Designing a nanobody against a BolA-like protein

The starting design is a 122-residue nanobody modelled against a BolA-like protein from Guillardia theta. Its CDR3 loop runs along the edge of a target strand, while CDR1 and CDR2 meet a neighbouring helix. All structures and outcomes here come from structure prediction, not measurement, and real binding may differ.

Target sequence: MEKKQITPGLIENKLTQALDATLVKAEDLSDGCGMKFSILIVSPRFDGMPLVERHRAVHAALEKETPDIHALTLKCLTPQQHQAATAS

Starting nanobody: EVQLQASGGGLVQAGGSLRLSCAASGSPFKIFYMAWYRQSPGKERELVAKSEGGILTYADSVKGRFTISNDAAKNTVDLQMNSLKPEDTAVYYCNAIVYRYGDDSTEYHNVWGQGTQVTVSS

Folding the sequences together gives this model.
Amino acid sequence: MEKKQITPGLIENKLTQALDATLVKAEDLSDGCGMKFSILIVSPRFDGMPLVERHRAVHAALEKETPDIHALTLKCLTPQQHQAATAS
Amino acid sequence: EVQLQASGGGLVQAGGSLRLSCAASGSPFKIFYMAWYRQSPGKERELVAKSEGGILTYADSVKGRFTISNDAAKNTVDLQMNSLKPEDTAVYYCNAIVYRYGDDSTEYHNVWGQGTQVTVSS
């Protein structure tokens, strides 16, 4: 059985569904050293969560994929935080 | 850069016990979680136990027999394996996810130690 390839689309779909996200943007940064992604997640579920808990929720949603991902850069925002970051 | 050092494998008779140890060392990344995986020939690697934010998780096949414990001051995690069975025979791998804060994002890295063989004879 072939191993399913991890793509930005797969990540975006899983995180949107698992975290009830309003925005997920995943970028493939993979190089010769292994699979790498940069991910922006905006979710109302993050309201009231410290940053570490947000990141744990992301890793939990990608639990099947995480062993095969070498590096992951995360930015996890509430909708209010995302609106503030883009308002200037 | 973080490196993982695993130890404690060996040969033991069914019903016996072993204790595996995994120590993290290296530069300024912080430990997000540490875990033990195992892989038998011809099978996929499976999670055995993990310690994440003080929460312990075990595979169903090892619950009640294996205990993961950690020492946050030393960045170590041990796996106490009791009541061992032949089906526990596998290469055991220490795994950690480490992180550091960047300017506006957080950088995570997945690190694996070398395997240590555990063989349980009947």

Residues are numbered sequentially along each chain, not by an antibody scheme. In CDR3, Thr106, Tyr108 and Asn110 form backbone hydrogen bonds with target Leu74, Leu72 and His70, respectively, and Asp104 makes a salt bridge with target Lys75. Phe32 of CDR1 rests on the helix, where Glu52 of CDR2 pairs with target Arg56. Framework residue Trp112 lies against target Pro67.

Every mutation is in the nanobody. Each mutant is built on, and compared with, the best design so far, called the incumbent.

Q: Tyr108 in CDR3 lies against target His55, His59, Leu72 and Leu74, and hydrogen-bonds to His55 and the Leu72 backbone. What does Y108P do?

A: It is predicted to be severely damaging, and the starting design stays. The mutant has no reliable modelled pose. Proline lacks both the aromatic ring and a backbone NH, so it probably disrupts packing and strand pairing together.

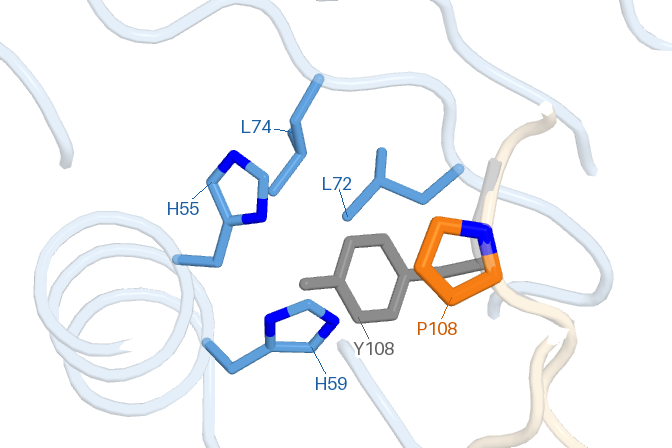
Y108P laid onto the earlier pose near target His55, His59, Leu72 and Leu74, with the old side chain gray, the new one orange and target residues blue. Dashes in these pictures mark polar contacts in a single prediction; the text goes by what most predictions agree on, which may be fewer bonds.

Q: What if Y108F removes only the hydroxyl from that ring, which hydrogen-bonds to target His55?

A: The change is predicted to be advantageous, and this mutant becomes the incumbent. Phe108 keeps the packing and the backbone bond, while binder Thr106 now hydrogen-bonds to target His55. The partly hydrophobic site seems to suit a plain ring better.

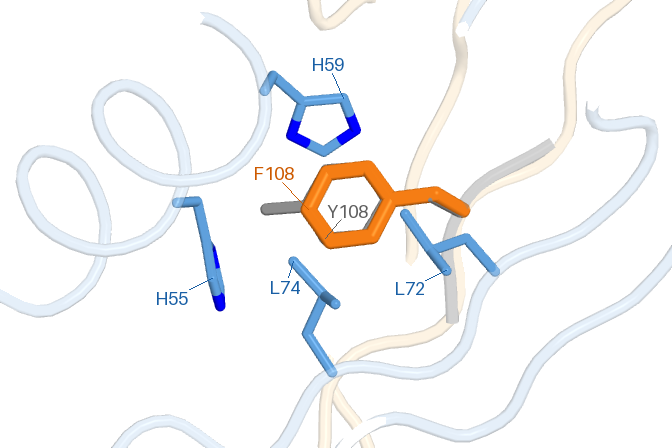
Y108F with target His55, His59, Leu72 and Leu74.

Q: Tyr101 in CDR3 rests on target Leu51. How does Y101R fare?

A: It is predicted to be tolerated, with no real gain, so the incumbent stays. Arg101 also rests on Leu51, presumably through its hydrocarbon stem. Binder Thr106 loses its hydrogen bond to target His55, apparently at little cost.

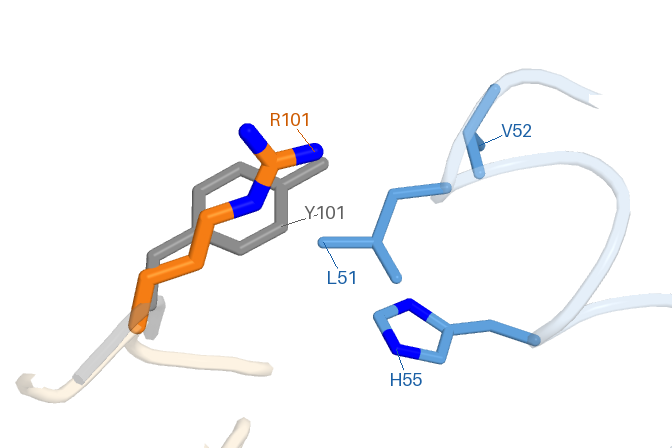
Y101R with target Leu51, Val52 and His55.

Q: Phe32 covers target His55, Arg56 and His59 and makes a backbone hydrogen bond to Arg56. His109 in CDR3 grazes target His70 and Ala71. What follows from F32I with H109Y?

A: The pair is predicted to be damaging and is dropped. Tyr109 settles against Ala71, but Ile32 loses His59 and the hydrogen bond, and binder Glu52 loses its salt bridge to Arg56. A branched side chain may cover the helix less well than a ring, though neither mutation is tested alone.

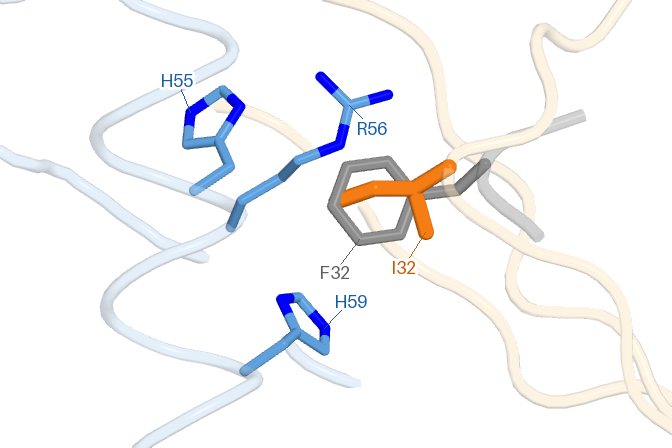
F32I with target His55, Arg56 and His59.

Q: Phe32 sits on the target helix, Tyr101 meets target Leu51, and Ser105 in CDR3 skims target Thr73, Leu74 and Lys75. What about F32Y, Y101V and S105Y together?

A: The prediction is damaging, so the incumbent holds. Tyr32 keeps target Arg56 and His59 but loses His55 and the backbone bond. Val101 has no lasting contact, and Tyr105 leans on Thr73. Poorer helix coverage could be responsible, but the three effects cannot be separated.

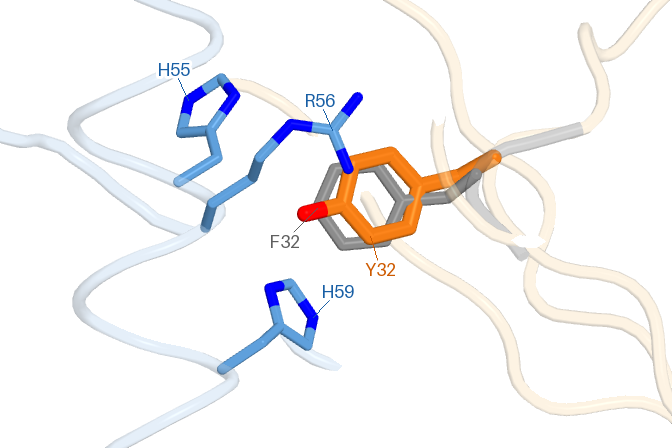
F32Y with target His55, Arg56 and His59.

Q: Does Y101F matter, given that Tyr101 lies against target Leu51?

A: This mutation is predicted to be tolerated and leaves the incumbent in place. Phe101 makes the same contact, suggesting that the hydroxyl contributes little.

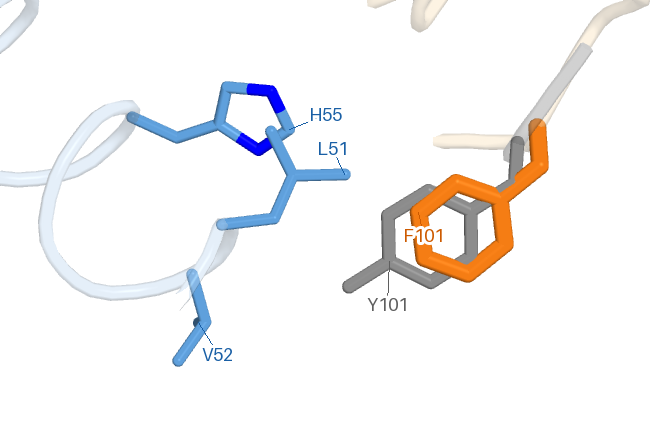
Y101F with target Leu51, Val52 and His55.

Q: Tyr33 in CDR1 only brushes target Thr66, and Ser105 skims target Thr73, Leu74 and Lys75. What comes of Y33R with S105G?

A: Together they are predicted to be advantageous, and both join Y108F in the incumbent. Arg33 shows no consistent contact in this model, Gly105 grazes Thr73 and Leu74, and binder Asp104 stops packing against Lys75. The contacts do not explain the gain.

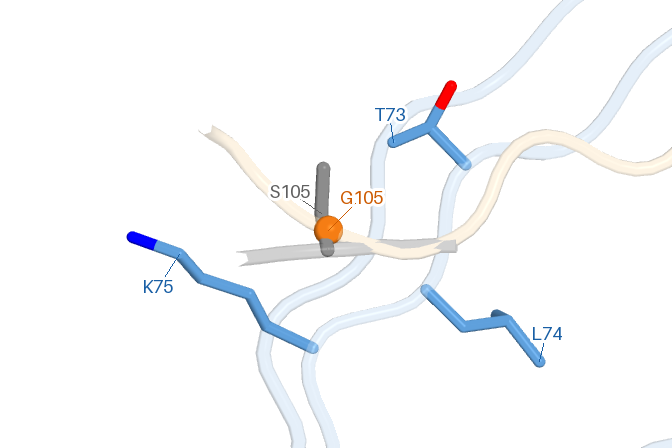
S105G with target Thr73, Leu74 and Lys75.

Q: Asp104 now lightly touches target Thr73 and Lys75, Gly105 grazes the same strand, and Phe108 sits between helix and strand. What do D104N, G105S and F108K do?

A: The combination is predicted to be highly damaging and is discarded. Lys108 keeps the backbone bond to target Leu72 and hydrogen-bonds to His55, but the ring's packing is gone. Asn104 and Ser105 merely brush target Leu51 and His55, respectively, and binder Tyr101 leaves Leu51. Replacing the ring with a charged chain is a likely cause, though it is not isolated.

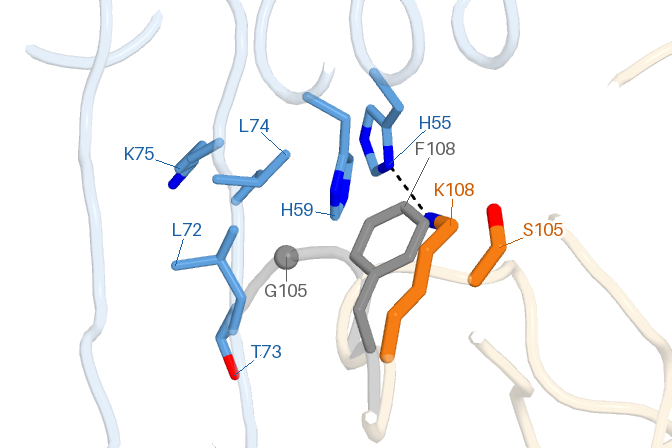
F108K and G105S with target His55, His59, Leu72, Thr73, Leu74 and Lys75.

Q: Asn110 hydrogen-bonds to the backbone of target Thr66, Pro67 and Ile69, and pairs backbone to backbone with His70. Asp104 lies near target Lys75. How do D104Q and N110M fare?

A: They are predicted to be very damaging, and neither is kept. The pose shifts: Met110 lies against target Thr66, Ile69 and Leu72, and its backbone pairs with Leu72 instead of His70. Gln104 only grazes Lys75. Methionine cannot reproduce the amide's hydrogen bonds, which may be what holds the loop in register.

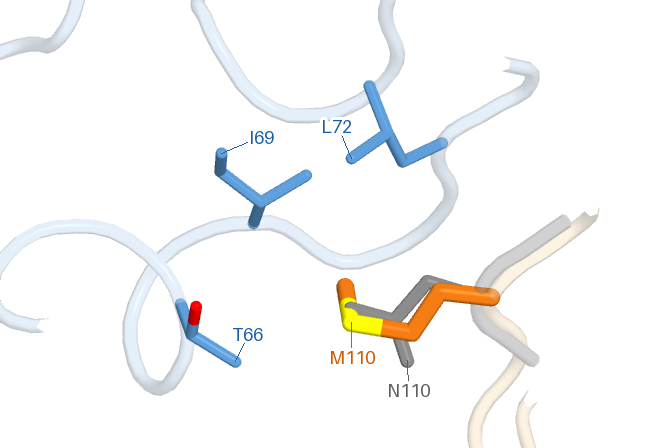
N110M with target Thr66, Ile69 and Leu72, showing the old binder laid onto the new pose.

Q: Ile97 in CDR3 rests on target Thr66, and Phe108 meets target His55, His59, Leu72 and Leu74. What happens with I97G and F108Y?

A: A strongly damaging effect is predicted, and the incumbent stays. Tyr108 regains its hydrogen bond to His55, but Gly97 has no stable contact. Binder Phe32 loses its packing on target His55 and Arg56, and binder Glu52 loses its salt bridge. Tyrosine was already less favorable at 108, and removing the Ile97 side chain may further loosen the interface.

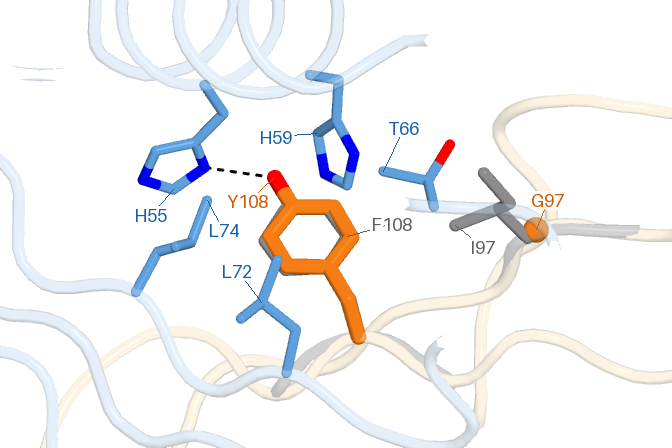
F108Y and I97G with target His55, His59, Thr66, Leu72 and Leu74.

Q: Pro28 and Met34 in CDR1 make no regular contact with the target, while Tyr101 meets target Leu51. What do P28G, M34R and Y101R do together?

A: This mutant is predicted to be advantageous, and all three mutations are carried forward. Gly28 and Arg34 also lack steady contacts, and Arg101 just brushes Leu51. Binder Asp104 forms a salt bridge with target Lys75, while binder Thr106 loses its hydrogen bond to His55. The salt bridge may help, but the benefit seems indirect and cannot be assigned to one mutation.

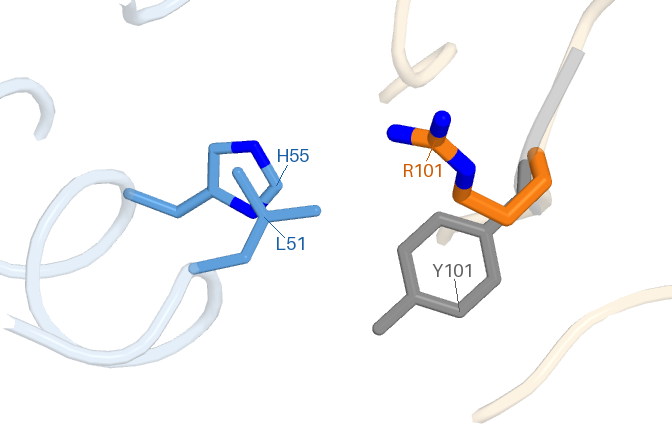
Y101R with target Leu51 and His55.

Q: Gly53 in CDR2 grazes target Arg56, Asp104 pairs with target Lys75, and Asn110 bonds to the target backbone from Thr66 to His70. What about G53K, D104F and N110G?

A: The set is predicted to be severely damaging and is dropped. Lys53 reaches target Val52, and Phe104 lies against Thr73 and Lys75, with a backbone bond to Lys75. Gly110 makes only a backbone bond to Ile69. The new packing probably cannot replace the salt bridge and the asparagine's hydrogen bonds.

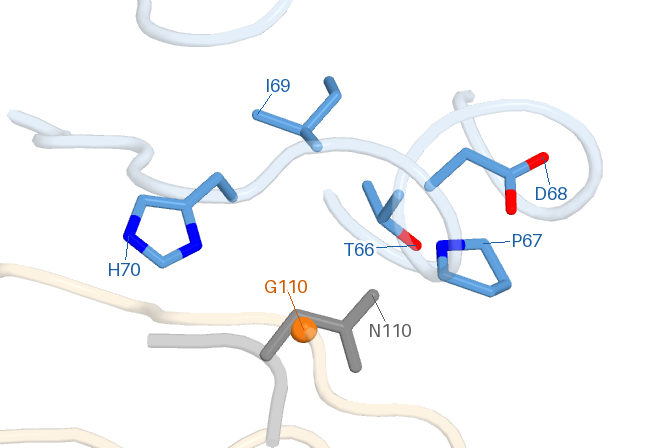
N110G with target Thr66, Pro67, Asp68, Ile69 and His70.

Q: Phe108 contacts target His55, His59, Leu72 and Leu74. What does F108I do on its own?

A: It is predicted to be highly damaging, so Phe108 stays. Ile108 keeps the other partners and the backbone bond but loses His55. Hydrophobicity alone seems insufficient, and a flat ring may be needed to span the site.

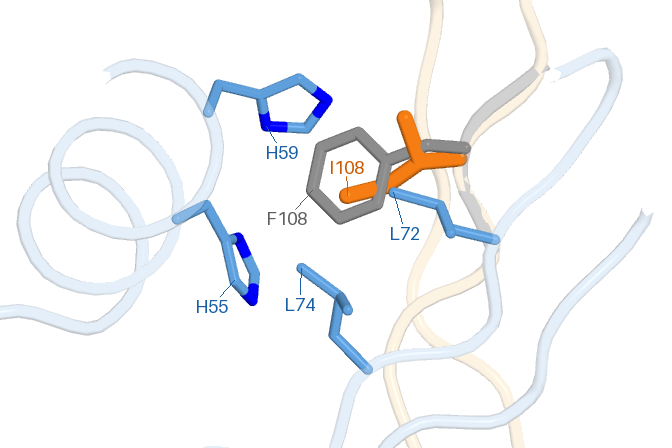
F108I with target His55, His59, Leu72 and Leu74.

Q: His109 makes slight contact with target His70 and Ala71. What is the effect of H109R?

A: The swap is predicted to be tolerated, and the incumbent is unchanged. Arg109 rests on Ala71. Side chains alternate along a strand, so this one probably points away from the site that holds binder Phe108.

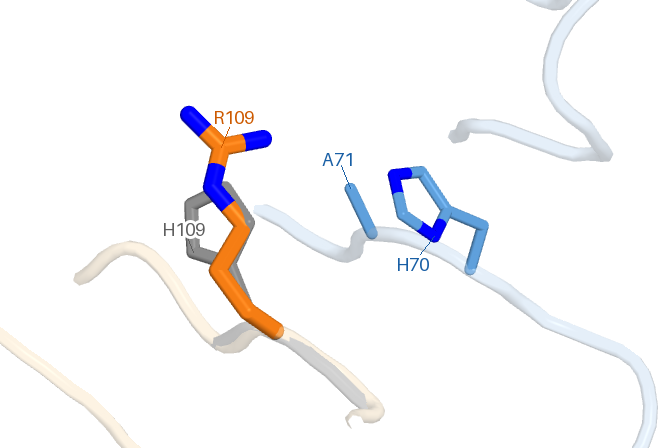
H109R with target His70 and Ala71.

Q: Arg101 brushes target Leu51, Thr106 lies on target His55 and pairs with the Leu74 backbone, and Glu107 skims target Leu72 and Thr73. How do R101L, T106M and E107L fare?

A: Predicted to be damaging, they are not kept. Met106 and Leu107 reproduce the old contacts, while Leu101 has no steady partner. The added hydrophobic surface seems to find little to cover, but the contacts give no clear cause.

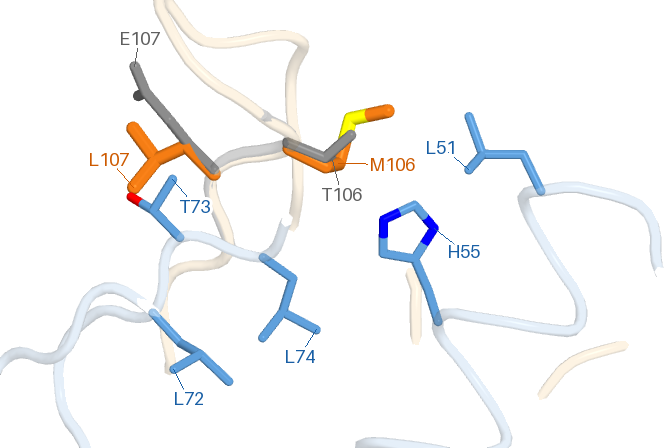
T106M and E107L with target Leu51, His55, Leu72, Thr73 and Leu74.

Q: What does T106L do alone, at this contact with target His55 and the Leu74 backbone?

A: The mutation is predicted to be damaging, and Thr106 remains. Leu106 keeps both interactions and also reaches target Leu51, so lost contacts are not the explanation. Threonine's small, beta-branched side chain may better suit the extended backbone.

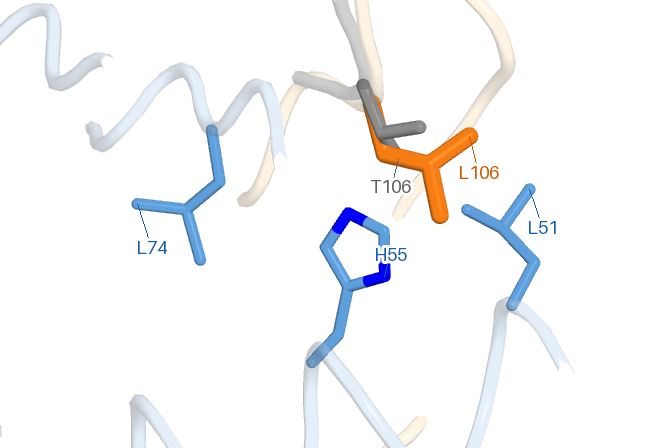
T106L with target Leu51, His55 and Leu74.

Q: Phe108 lies between the target's helix histidines and strand leucines. What happens with F108W?

A: The prediction is strongly damaging, and the incumbent stands. Trp108 keeps all these partners and adds a hydrogen bond to target His55, but binder Phe32 loses its contact with His55. The larger ring may crowd the site.

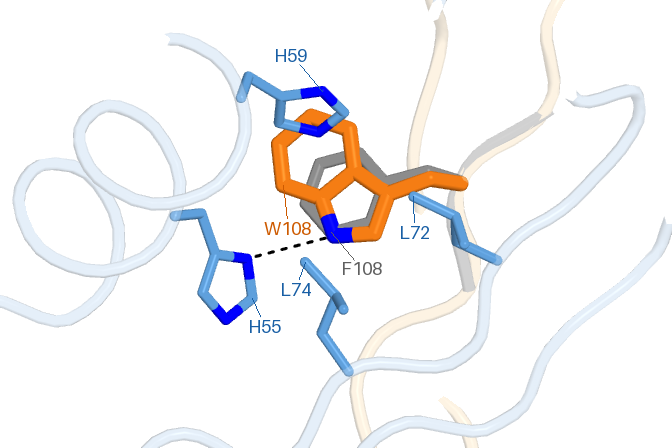
F108W with target His55, His59, Leu72 and Leu74.

Q: Asn110 hydrogen-bonds to the backbone of target Thr66, Pro67, Ile69 and His70. What does N110R do?

A: It is predicted to be damaging and is not adopted. Arg110 hydrogen-bonds to Thr66, lies against Thr66 and Pro67, and keeps the His70 pairing. However, the bonds to Pro67 and Ile69 vanish, and binder Tyr37 leaves Pro67. A short amide probably fits this turn better.

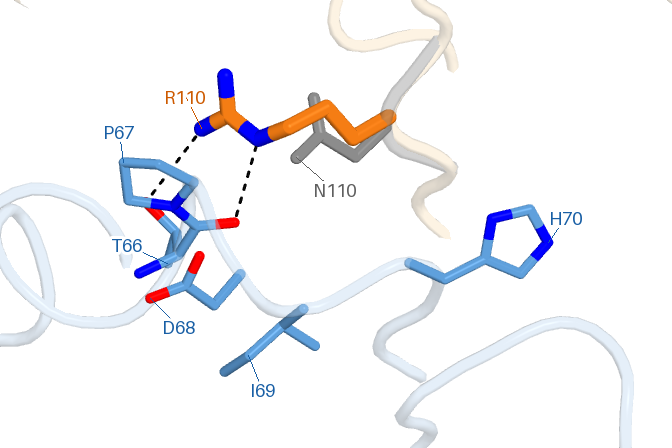
N110R with target Thr66, Pro67, Asp68, Ile69 and His70.

The best design overall carries P28G, Y33R, M34R, Y101R, S105G and Y108F. It is predicted to be far better than the start, with a confidently modelled interface in which binder Arg33 and Lys50 also form salt bridges with target Glu63.

Final nanobody: EVQLQASGGGLVQAGGSLRLSCAASGSGFKIFRRAWYRQSPGKERELVAKSEGGILTYADSVKGRFTISNDAAKNTVDLQMNSLKPEDTAVYYCNAIVYRRGDDGTEFHNVWGQGTQVTVSS

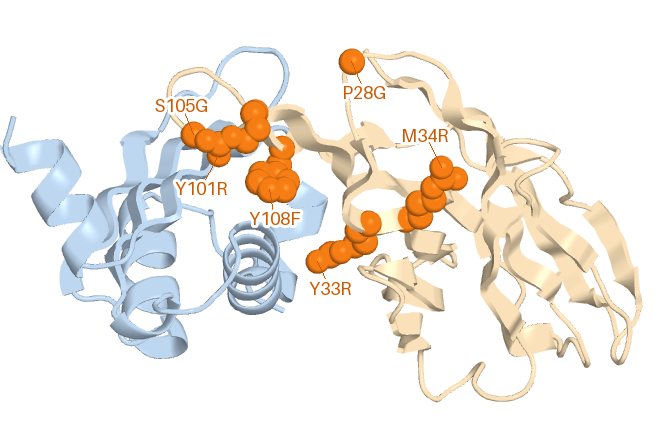
The final complex, with the target pale blue, the binder pale orange and side chains that differ from the start as orange spheres.

For this target, the predictions favor a CDR3 that pairs backbone to backbone with target His70, Leu72 and Leu74. On the binder, they favor phenylalanine at 108 to span helix and strand, asparagine at 110 to bond with the target backbone, and a compact threonine at 106. Evidence from combined mutations also supports Phe32 on the helix and Ile97 nearby. The best model pairs binder Glu52 and Asp104 with target Arg56 and Lys75, and places positive charge beside target Glu63. Binder positions 101 and 109 accept some variation.

The predictions disfavor proline, branched side chains or larger rings at 108, long replacements for Asn110, and bulky hydrophobic residues at 106. An extra contact or hydrogen bond does not by itself make a better predicted design.